Biochemist: The target is a thioredoxin family protein from Oligoflexus.

Target sequence: MNEIQGSEAFQSKIIATGGSFLLDFWGPSCAPCIDLNRALEALENDYHGKLTFVKINADEEIDIATQYGIRGLPTLILIHKGKIVDRWIGVMAMATLKAKLDKALGALM

Starting nanobody sequence: QVQLVESGGGLVQPGGSLRLSCAASGFTISNHPMSWVRQAPGEGFEWVSSIYPDGRTRDGDSAKGRFTTSRDDAKNTLYLQMSNLQPEDTGVYYCATMIYNPDYGAHYSWGQGTQVTVSS

Co-folded model of the target and the binder:
């Protein structure tokens, strides 16, 4: 799972591309975030060509986290064509995560 | 119990200066990334600047060249020195940090804020 570092890369690779992205806001001291990252890595190939997973370290990318109103970790944000489509806060099981992703992608079609 | 108390805000004229303080308790500020964030009336939050445990600082675009973030570890206090203030700097200023919980993840903790008003 690719990590975005810096506002310039975020703008050029995520916002300006017109694609669909799942933003995973995490922190290295956040144990539940690490568990969610493993679940996302296990699911990532199932969404190849449909949804690109990227992680954003909220301790280092504070401006991005502030811009997206991140008040807690982990937080997932679904972006489509540079716009927020959905937001999910807190820990969740892989089955719940997959169901949310499939429902959100269905609504985009 | 974590507490953050901002102070030092007030009314200043354009071009003026203010020094904001953030007194922290319940944790040691030198062990956490500490941030200043602001909110203009009717708007979302804007990141202003941060200082990291190693003393490194990062500034948002609005702060570069005008604002300086520092801390006094002995007083457990974060500071924001603001200069050349303009009307668009008007807002409530908060200090903030991420608080980690091993079971639930993390959340931002911040204070009630201090009002800065820049008006002629």
């Amino acid at each position: 799972m690719n990590e975005i570092q810096g506002s310039e890369a975020f703008q050029s690779k995520i916002i300006a591309t017109g694609g669909s992205f799942l933003l995973d806001f995490w922190g290295p001291s956040c144990a539940p975030c690490i568990d969610l990252n493993r679940a996302l890595e296990a699911l990532e190939n199932d969404y190849h060509g449909k949804l690109t997973f990227v992680k954003i370290n909220a301790d280092e990318e504070i401006d991005i986290a502030t811009q997206y109103g991140i008040r807690g970790l982990p937080t997932l944000i679904l972006i489509h064509k540079g716009k927020i489509v959905d937001r999910w806060i807190g820990v969740m099981a892989m089955a719940t995560l997959k169901a949310k992703l499939d429902k959100a992608l269905g609504a985009l079609m | 119990q974590v507490q953050l108390v901002e102070s030092g805000g007030g009314l200043v004229q354009p071009g003026g200066s203010l020094r904001l303080s953030c007194a922290a308790s319940g944790f040691t500020i030198s062990n956490h990334p500490m941030s200043w964030v602001r909110q203009a009336p009717g708007e979302g939050f804007e990141w202003v600047s941060s200082i990291y445990p190693d003393g490194r600082t990062r500034d948002g675009d609005s702060a570069k060249g005008r604002f300086t973030t520092s801390r006094d570890d002995a007083k457990n206090t974060l500071y924001l020195q603001m200069s050349n203030l303009q009307p668009e700097d008007t807002g409530v200023y908060y200090c903030a940090t991420m608080i980690y919980n091993p079971d639930y993840g993390a959340h931002y903790s911040w204070g009630q804020g201090t009002q800065v008003t820049v008006s002629s």

Structural biologist: The structures and binding effects are computed rather than measured, so they may be mistaken.

Biochemist: Numbering sequentially along each chain, what does Met98Gln do in the nanobody's CDR3?

Structural biologist: Predicted binding is much weaker. Met98 rests against the target's Leu73, and with glutamine the complex cannot be modelled reliably. A polar amide is probably a poor substitute for the greasy thioether beside a leucine. Methionine stays.

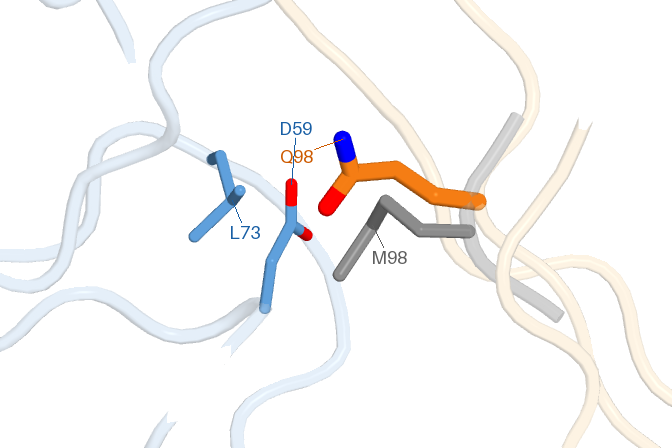
Met98Gln near the target's Asp59 and Leu73, with the old side chain gray, the new one orange and target residues blue. The close-ups each come from a single predicted structure, whose polar contacts are dashed; the text counts only contacts that most of the models share.

Biochemist: What about Ser50Asp in CDR2 together with Tyr108Phe in CDR3?

Structural biologist: That variant is a far poorer predicted binder and is dropped. Ser50 only grazes the target's Ile62, while Tyr108 lies against the target's Arg71 and shares a backbone hydrogen bond with it. The new placement is uncertain. A charge beside isoleucine could be costly, as could the missing hydroxyl, but I can't separate them.

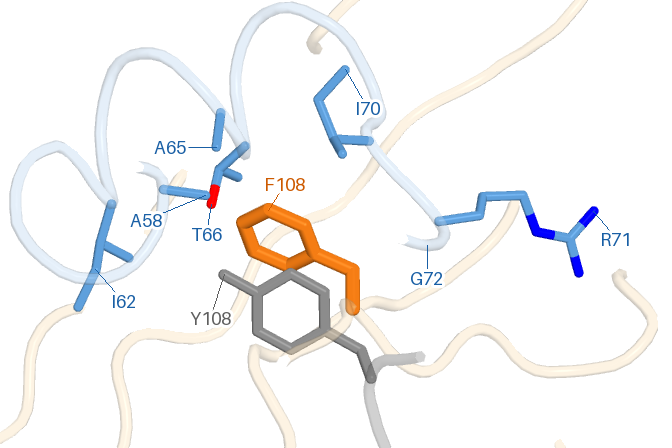
Tyr108Phe with nearby target residues, including Ile62, Ile70 and Arg71.

Biochemist: And Arg56Gly in CDR2 with Asn101Arg in CDR3?

Structural biologist: The pair is predicted to bind worse, so neither is kept. Arg56 forms a salt bridge with the target's Glu60, and Asn101 brushes its Pro32. Neither replacement holds a steady contact. Losing the charge pair is a plausible cause, though the swaps are not tested apart.

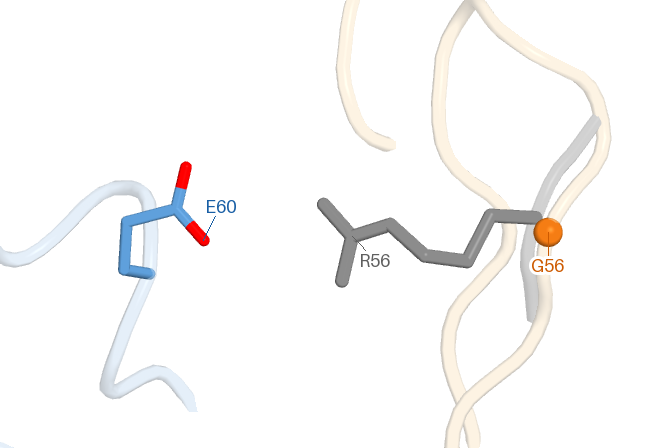
Arg56Gly beside the target's Glu60.

Biochemist: How does Arg58Lys in CDR2 fare?

Structural biologist: It is predicted to boost binding, and this becomes the best design so far. Both arginine and lysine hydrogen-bond to the backbone of the target's Glu60 and bring a positive charge to an acidic stretch. The contacts don't explain the gain.

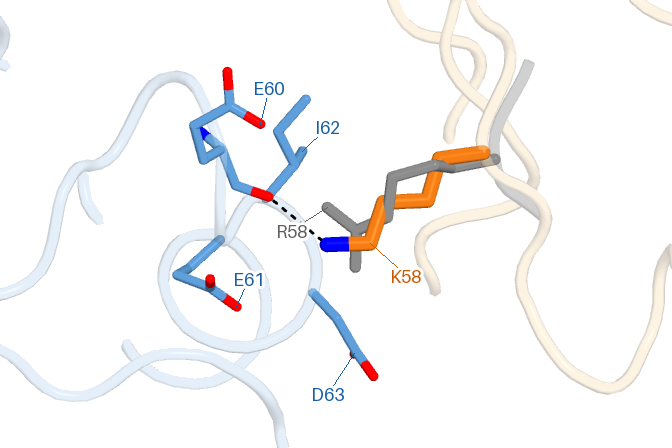
Arg58Lys near the target's Glu60, Glu61, Ile62 and Asp63.

Biochemist: With Lys58 in place, what happens with Tyr100Leu and Tyr108Trp in CDR3?

Structural biologist: Predicted binding is far weaker, and both tyrosines stay. Tyr100 covers the target's Ser29 and Cys30 and hydrogen-bonds to its Asp59, while Tyr108 sits against its Ile70 and Arg71. No dependable arrangement emerges for the variant. Leucine has no side-chain hydrogen bond donor, and tryptophan may be too bulky, so either could be responsible.

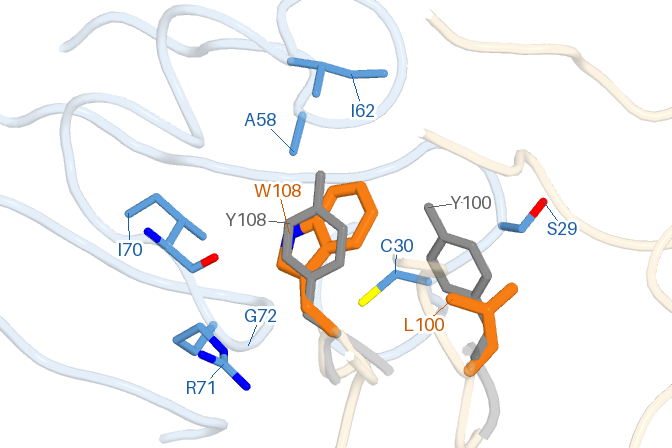
Tyr100Leu and Tyr108Trp among target residues including Ser29, Cys30, Ile70 and Arg71.

Biochemist: What does Gly105Leu do in the same loop?

Structural biologist: It makes a much poorer predicted binder and is set aside. Gly105 lightly touches the target's Cys30, Pro32 and Leu73, and leucine merely skims Pro32 and Leu73. That small difference hardly explains the drop. The loop may need glycine's small size or backbone freedom.

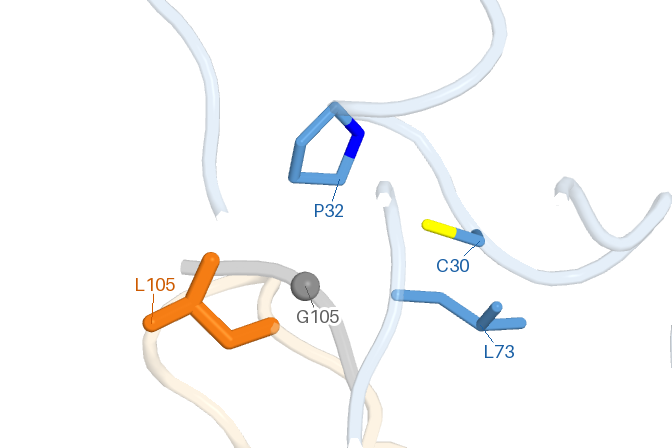
Gly105Leu near the target's Cys30, Pro32 and Leu73.

Biochemist: Suppose the only swap is Tyr100Met?

Structural biologist: The variant is predicted to bind far worse, so Tyr100 remains. Its position on the target becomes unclear. Methionine has neither the flat ring that lies over the target's Ser29 and Cys30 nor a hydroxyl for Asp59, which suggests that hydrophobic bulk alone is insufficient.

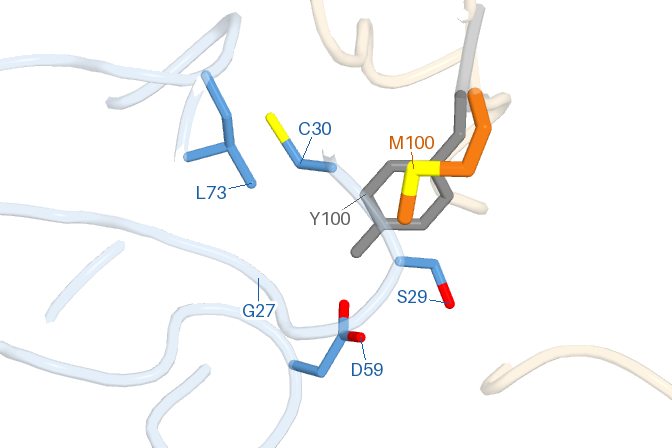
Tyr100Met with target residues including Ser29, Cys30 and Asp59.

Biochemist: What comes of Tyr52Arg in CDR2?

Structural biologist: This swap is predicted to diminish binding and isn't kept. Tyr52 hydrogen-bonds to the backbone of the target's Asp59 and Glu60. Arginine forms a salt bridge with Glu60 instead, but the nanobody's Arg56 loses its own. The arginines seem to compete, so the backbone bonds are given up for no net gain in charge pairing.

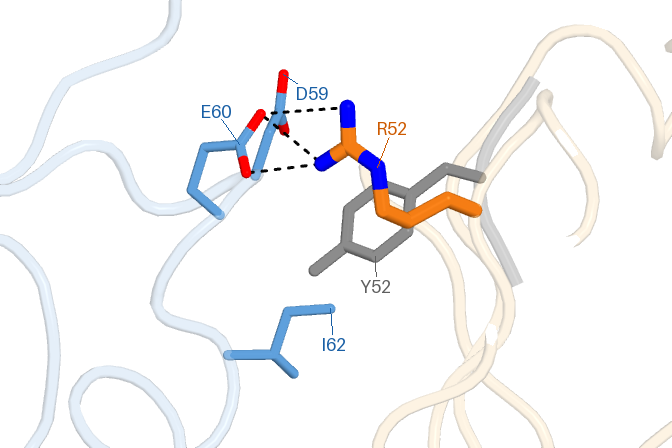
Tyr52Arg near the target's Asp59, Glu60 and Ile62.

Biochemist: How about Tyr104Asn with Ala106Pro in CDR3?

Structural biologist: Together they leave predicted binding much weaker, and both are discarded. Tyr104 only brushes the target's Pro32 and Leu73, but Ala106 nestles against Leu73 and pairs with it backbone to backbone. The variant has no trustworthy modelled fit. Proline lacks a backbone NH and could disrupt that pairing, though asparagine may contribute too.

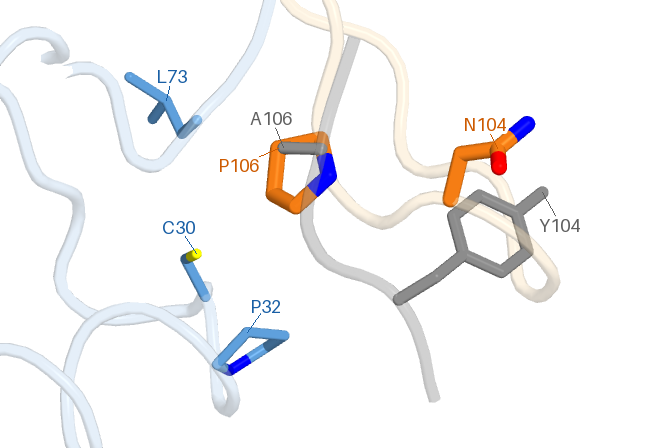
Tyr104Asn and Ala106Pro near the target's Cys30, Pro32 and Leu73.

Biochemist: And Ala106Asp by itself?

Structural biologist: It is predicted to bind much worse, so alanine stays. I can't describe new contacts because the docking is too uncertain. Aspartate keeps the backbone NH but would put a charge where a methyl group meets the target's Leu73. The site probably suits a small nonpolar residue with an ordinary backbone.

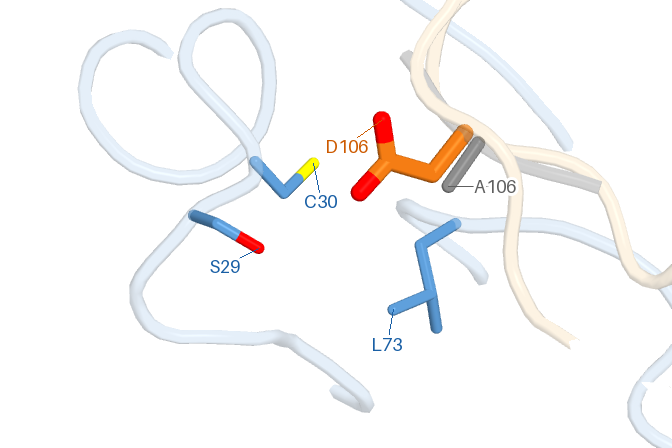
Ala106Asp near the target's Ser29, Cys30 and Leu73.

Biochemist: What is the effect of Ser35Phe in CDR1 plus Asp103Tyr in CDR3?

Structural biologist: The result is a better predicted binder, now the best design so far. Ser35 scarcely reaches the target's Ile62, whereas phenylalanine presses against both Ile62 and Asp59. Position 103 just grazes the target's Pro32 either way. Filling space with the phenyl ring is an appealing explanation, but the other swap also removes a negative charge, and neither is isolated.

Elsewhere, the nanobody's Lys58 gains a salt bridge with Glu60, and its Tyr108 hydrogen-bonds to the backbone of the target's Ala58. Its framework residues Trp47 and Trp110 lose their packing against Thr66 and Arg71, respectively.

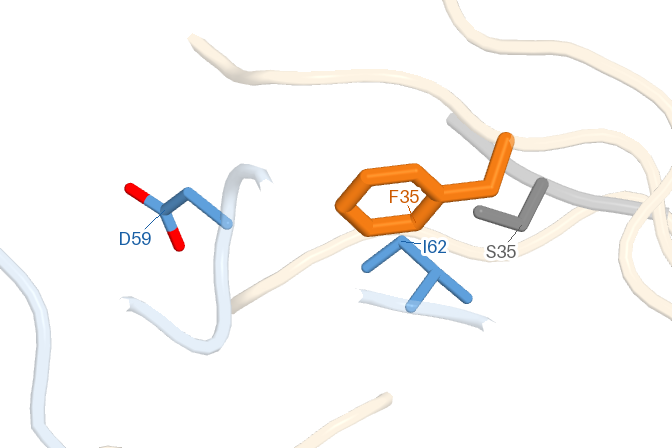
Ser35Phe beside the target's Asp59 and Ile62.

Biochemist: Carrying both forward, what does Tyr100Asp do?

Structural biologist: Predicted binding is far weaker, and the swap is dropped. Aspartate still lies against the target's Ser29, but the hydrogen bond to Asp59 is gone. A short carboxylate cannot stand in for tyrosine's donor and may repel Asp59.

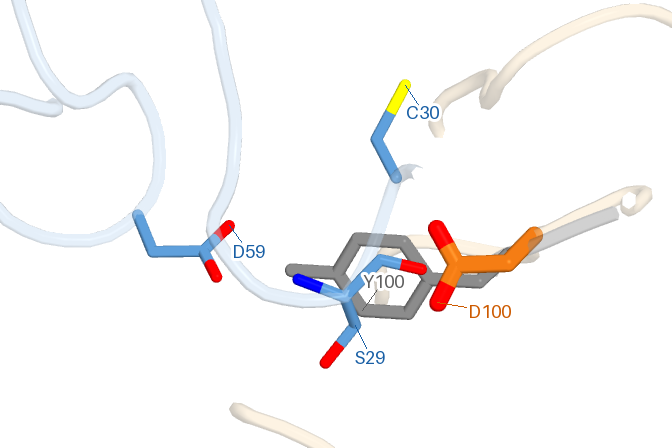
Tyr100Asp near the target's Ser29, Cys30 and Asp59.

Biochemist: What about Tyr108Asn?

Structural biologist: That is a poorer predicted binder, so tyrosine stays. Asparagine keeps the backbone bond and packing with the target's Arg71, but gives up the hydrogen bond to Ala58 and the contacts with Ile62, Ala65 and Ile70. The nanobody's Trp110 returns to Arg71, apparently without making up for the ring's lost reach.

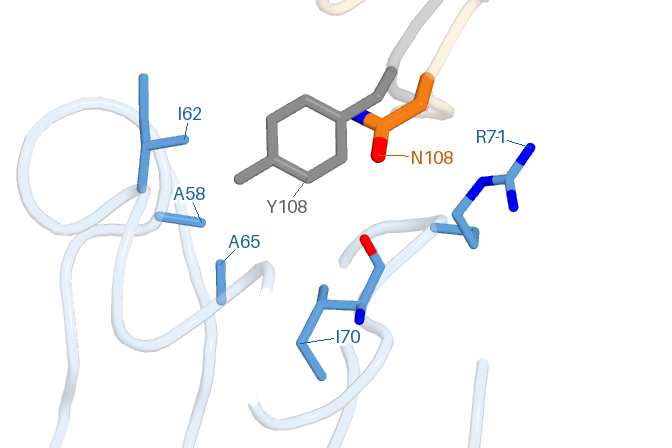
Tyr108Asn with the target's Ala58, Ile62, Ala65, Ile70 and Arg71.

Biochemist: How does Met98Tyr turn out?

Structural biologist: Predicted binding is stronger, making this the best design so far. Like methionine here, tyrosine packs against the target's Ala58 and Leu73, and it adds a hydrogen bond to the backbone of Ile70. The nanobody's Tyr108 loses its Ala58 bond and Ile70 packing in exchange. Unlike glutamine, tyrosine offers a polar tip while keeping a broad nonpolar surface, which may be why it suits this spot.

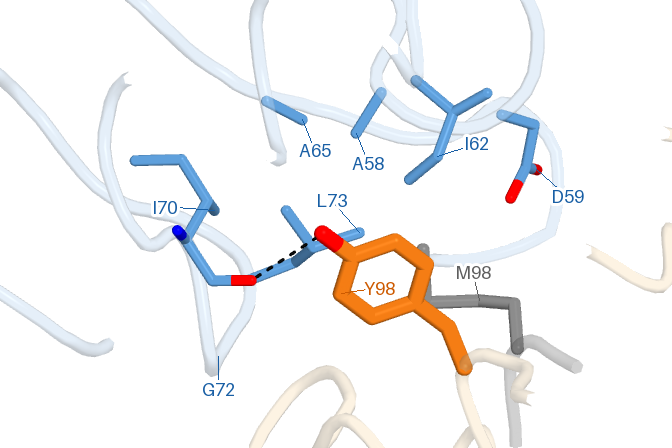
Met98Tyr among target residues including Ala58, Ile70 and Leu73.

Biochemist: With Tyr98 kept, what does Tyr100Gln do?

Structural biologist: It is predicted to diminish binding sharply and is left out. Glutamine only skims the target from Ser29 to Pro32 and makes no hydrogen bond to Asp59. The nanobody's Tyr98 also loses its hold on Ala58 and Ile70, while Tyr108 regains Ile70. Tyr100 may therefore help seat the whole loop.

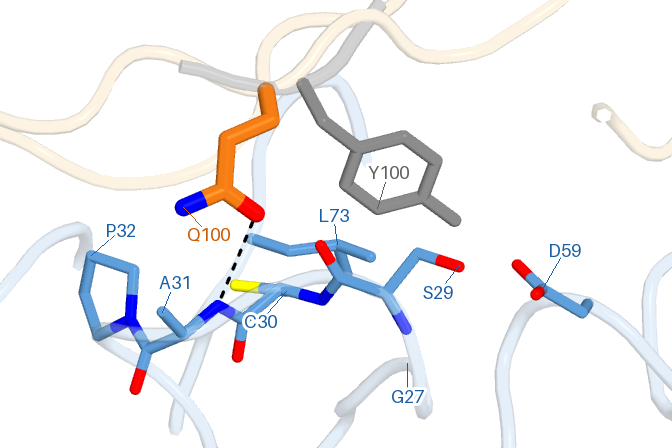
Tyr100Gln with target residues including Ser29, Cys30, Pro32 and Asp59.

Biochemist: And Tyr104Lys?

Structural biologist: Predicted binding is essentially unchanged, and Tyr104 is retained. Tyrosine makes only glancing contact with the target's Pro32, Leu73, Pro74 and Val91, and lysine does the same, apart from Pro74. This side chain seems to contribute little, which points toward proline as the problem in the earlier Tyr104Asn and Ala106Pro pair, without proving it.

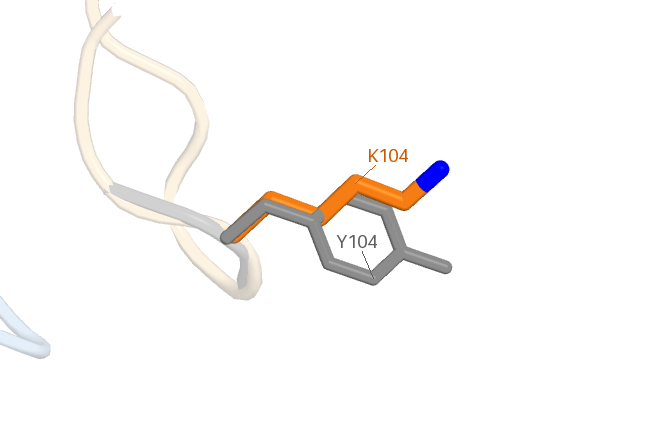
Tyr104Lys, with no target residue near enough to be drawn.

Biochemist: What happens with Tyr98Leu and Tyr108Phe together?

Structural biologist: They are predicted to bind worse, so both tyrosines remain. Leucine keeps contact with the target's Leu73 and trades Ala58 for Asp59, but loses the hydrogen bond to Ile70. Phenylalanine preserves the Arg71 contacts and adds packing with Ile62 and Ile70. The missing bond could explain the decline, though the two effects are entangled.

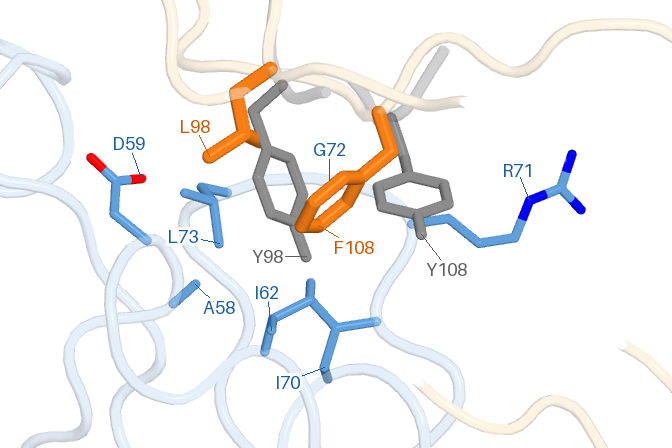
Tyr98Leu and Tyr108Phe among target residues including Ala58, Ile70, Arg71 and Leu73.

Biochemist: Which design is best overall?

Structural biologist: The one carrying Ser35Phe, Arg58Lys, Met98Tyr and Asp103Tyr. It is a far better predicted binder than the starting nanobody, and its interface is modelled with confidence.

Final sequence: QVQLVESGGGLVQPGGSLRLSCAASGFTISNHPMFWVRQAPGEGFEWVSSIYPDGRTKDGDSAKGRFTTSRDDAKNTLYLQMSNLQPEDTGVYYCATYIYNPYYGAHYSWGQGTQVTVSS

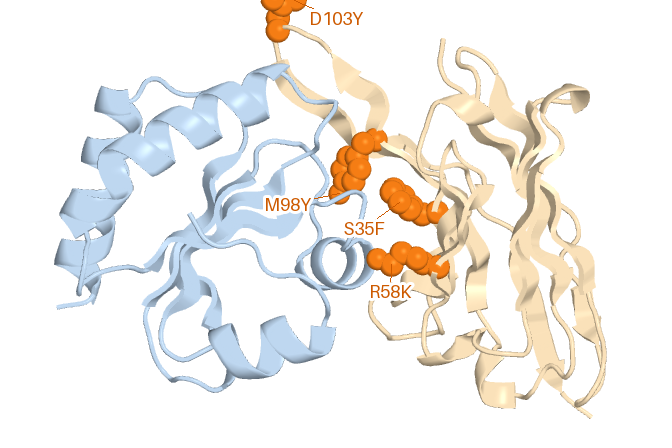
The whole final complex, with the target pale blue, the nanobody pale orange and side chains that differ from the start shown as orange spheres.

Biochemist: So what does this target want from a binder?

Structural biologist: The predictions favor a CDR3 that pairs backbone to backbone with the target's Arg71 and Leu73, through the nanobody's Tyr108 and Ala106, with Trp110 also resting on Arg71. They favor tyrosine at 98, bridging the target's Ala58, Ile70 and Leu73, and especially at 100, covering Ser29 and Cys30 while bonding to Asp59. Both sites seem to want a ring tipped with a hydrogen bond donor.

Around the target's Glu60, they favor the nanobody's positively charged Arg56 and Lys58, with Tyr52 bonding to the Asp59 backbone. The nanobody's Pro33 meets Asp59, and the aromatic Phe35 and Trp47 cover Ile62, although Phe35's benefit is seen only alongside Tyr103.

On the nanobody, the predictions argue against replacing Tyr100, putting a polar amide at 98 or 108, adding bulk at 105 or a negative charge at 106, and crowding Glu60 with another arginine at 52. Proline at 106 is suspect too, whereas position 104 accepts lysine about as well as tyrosine.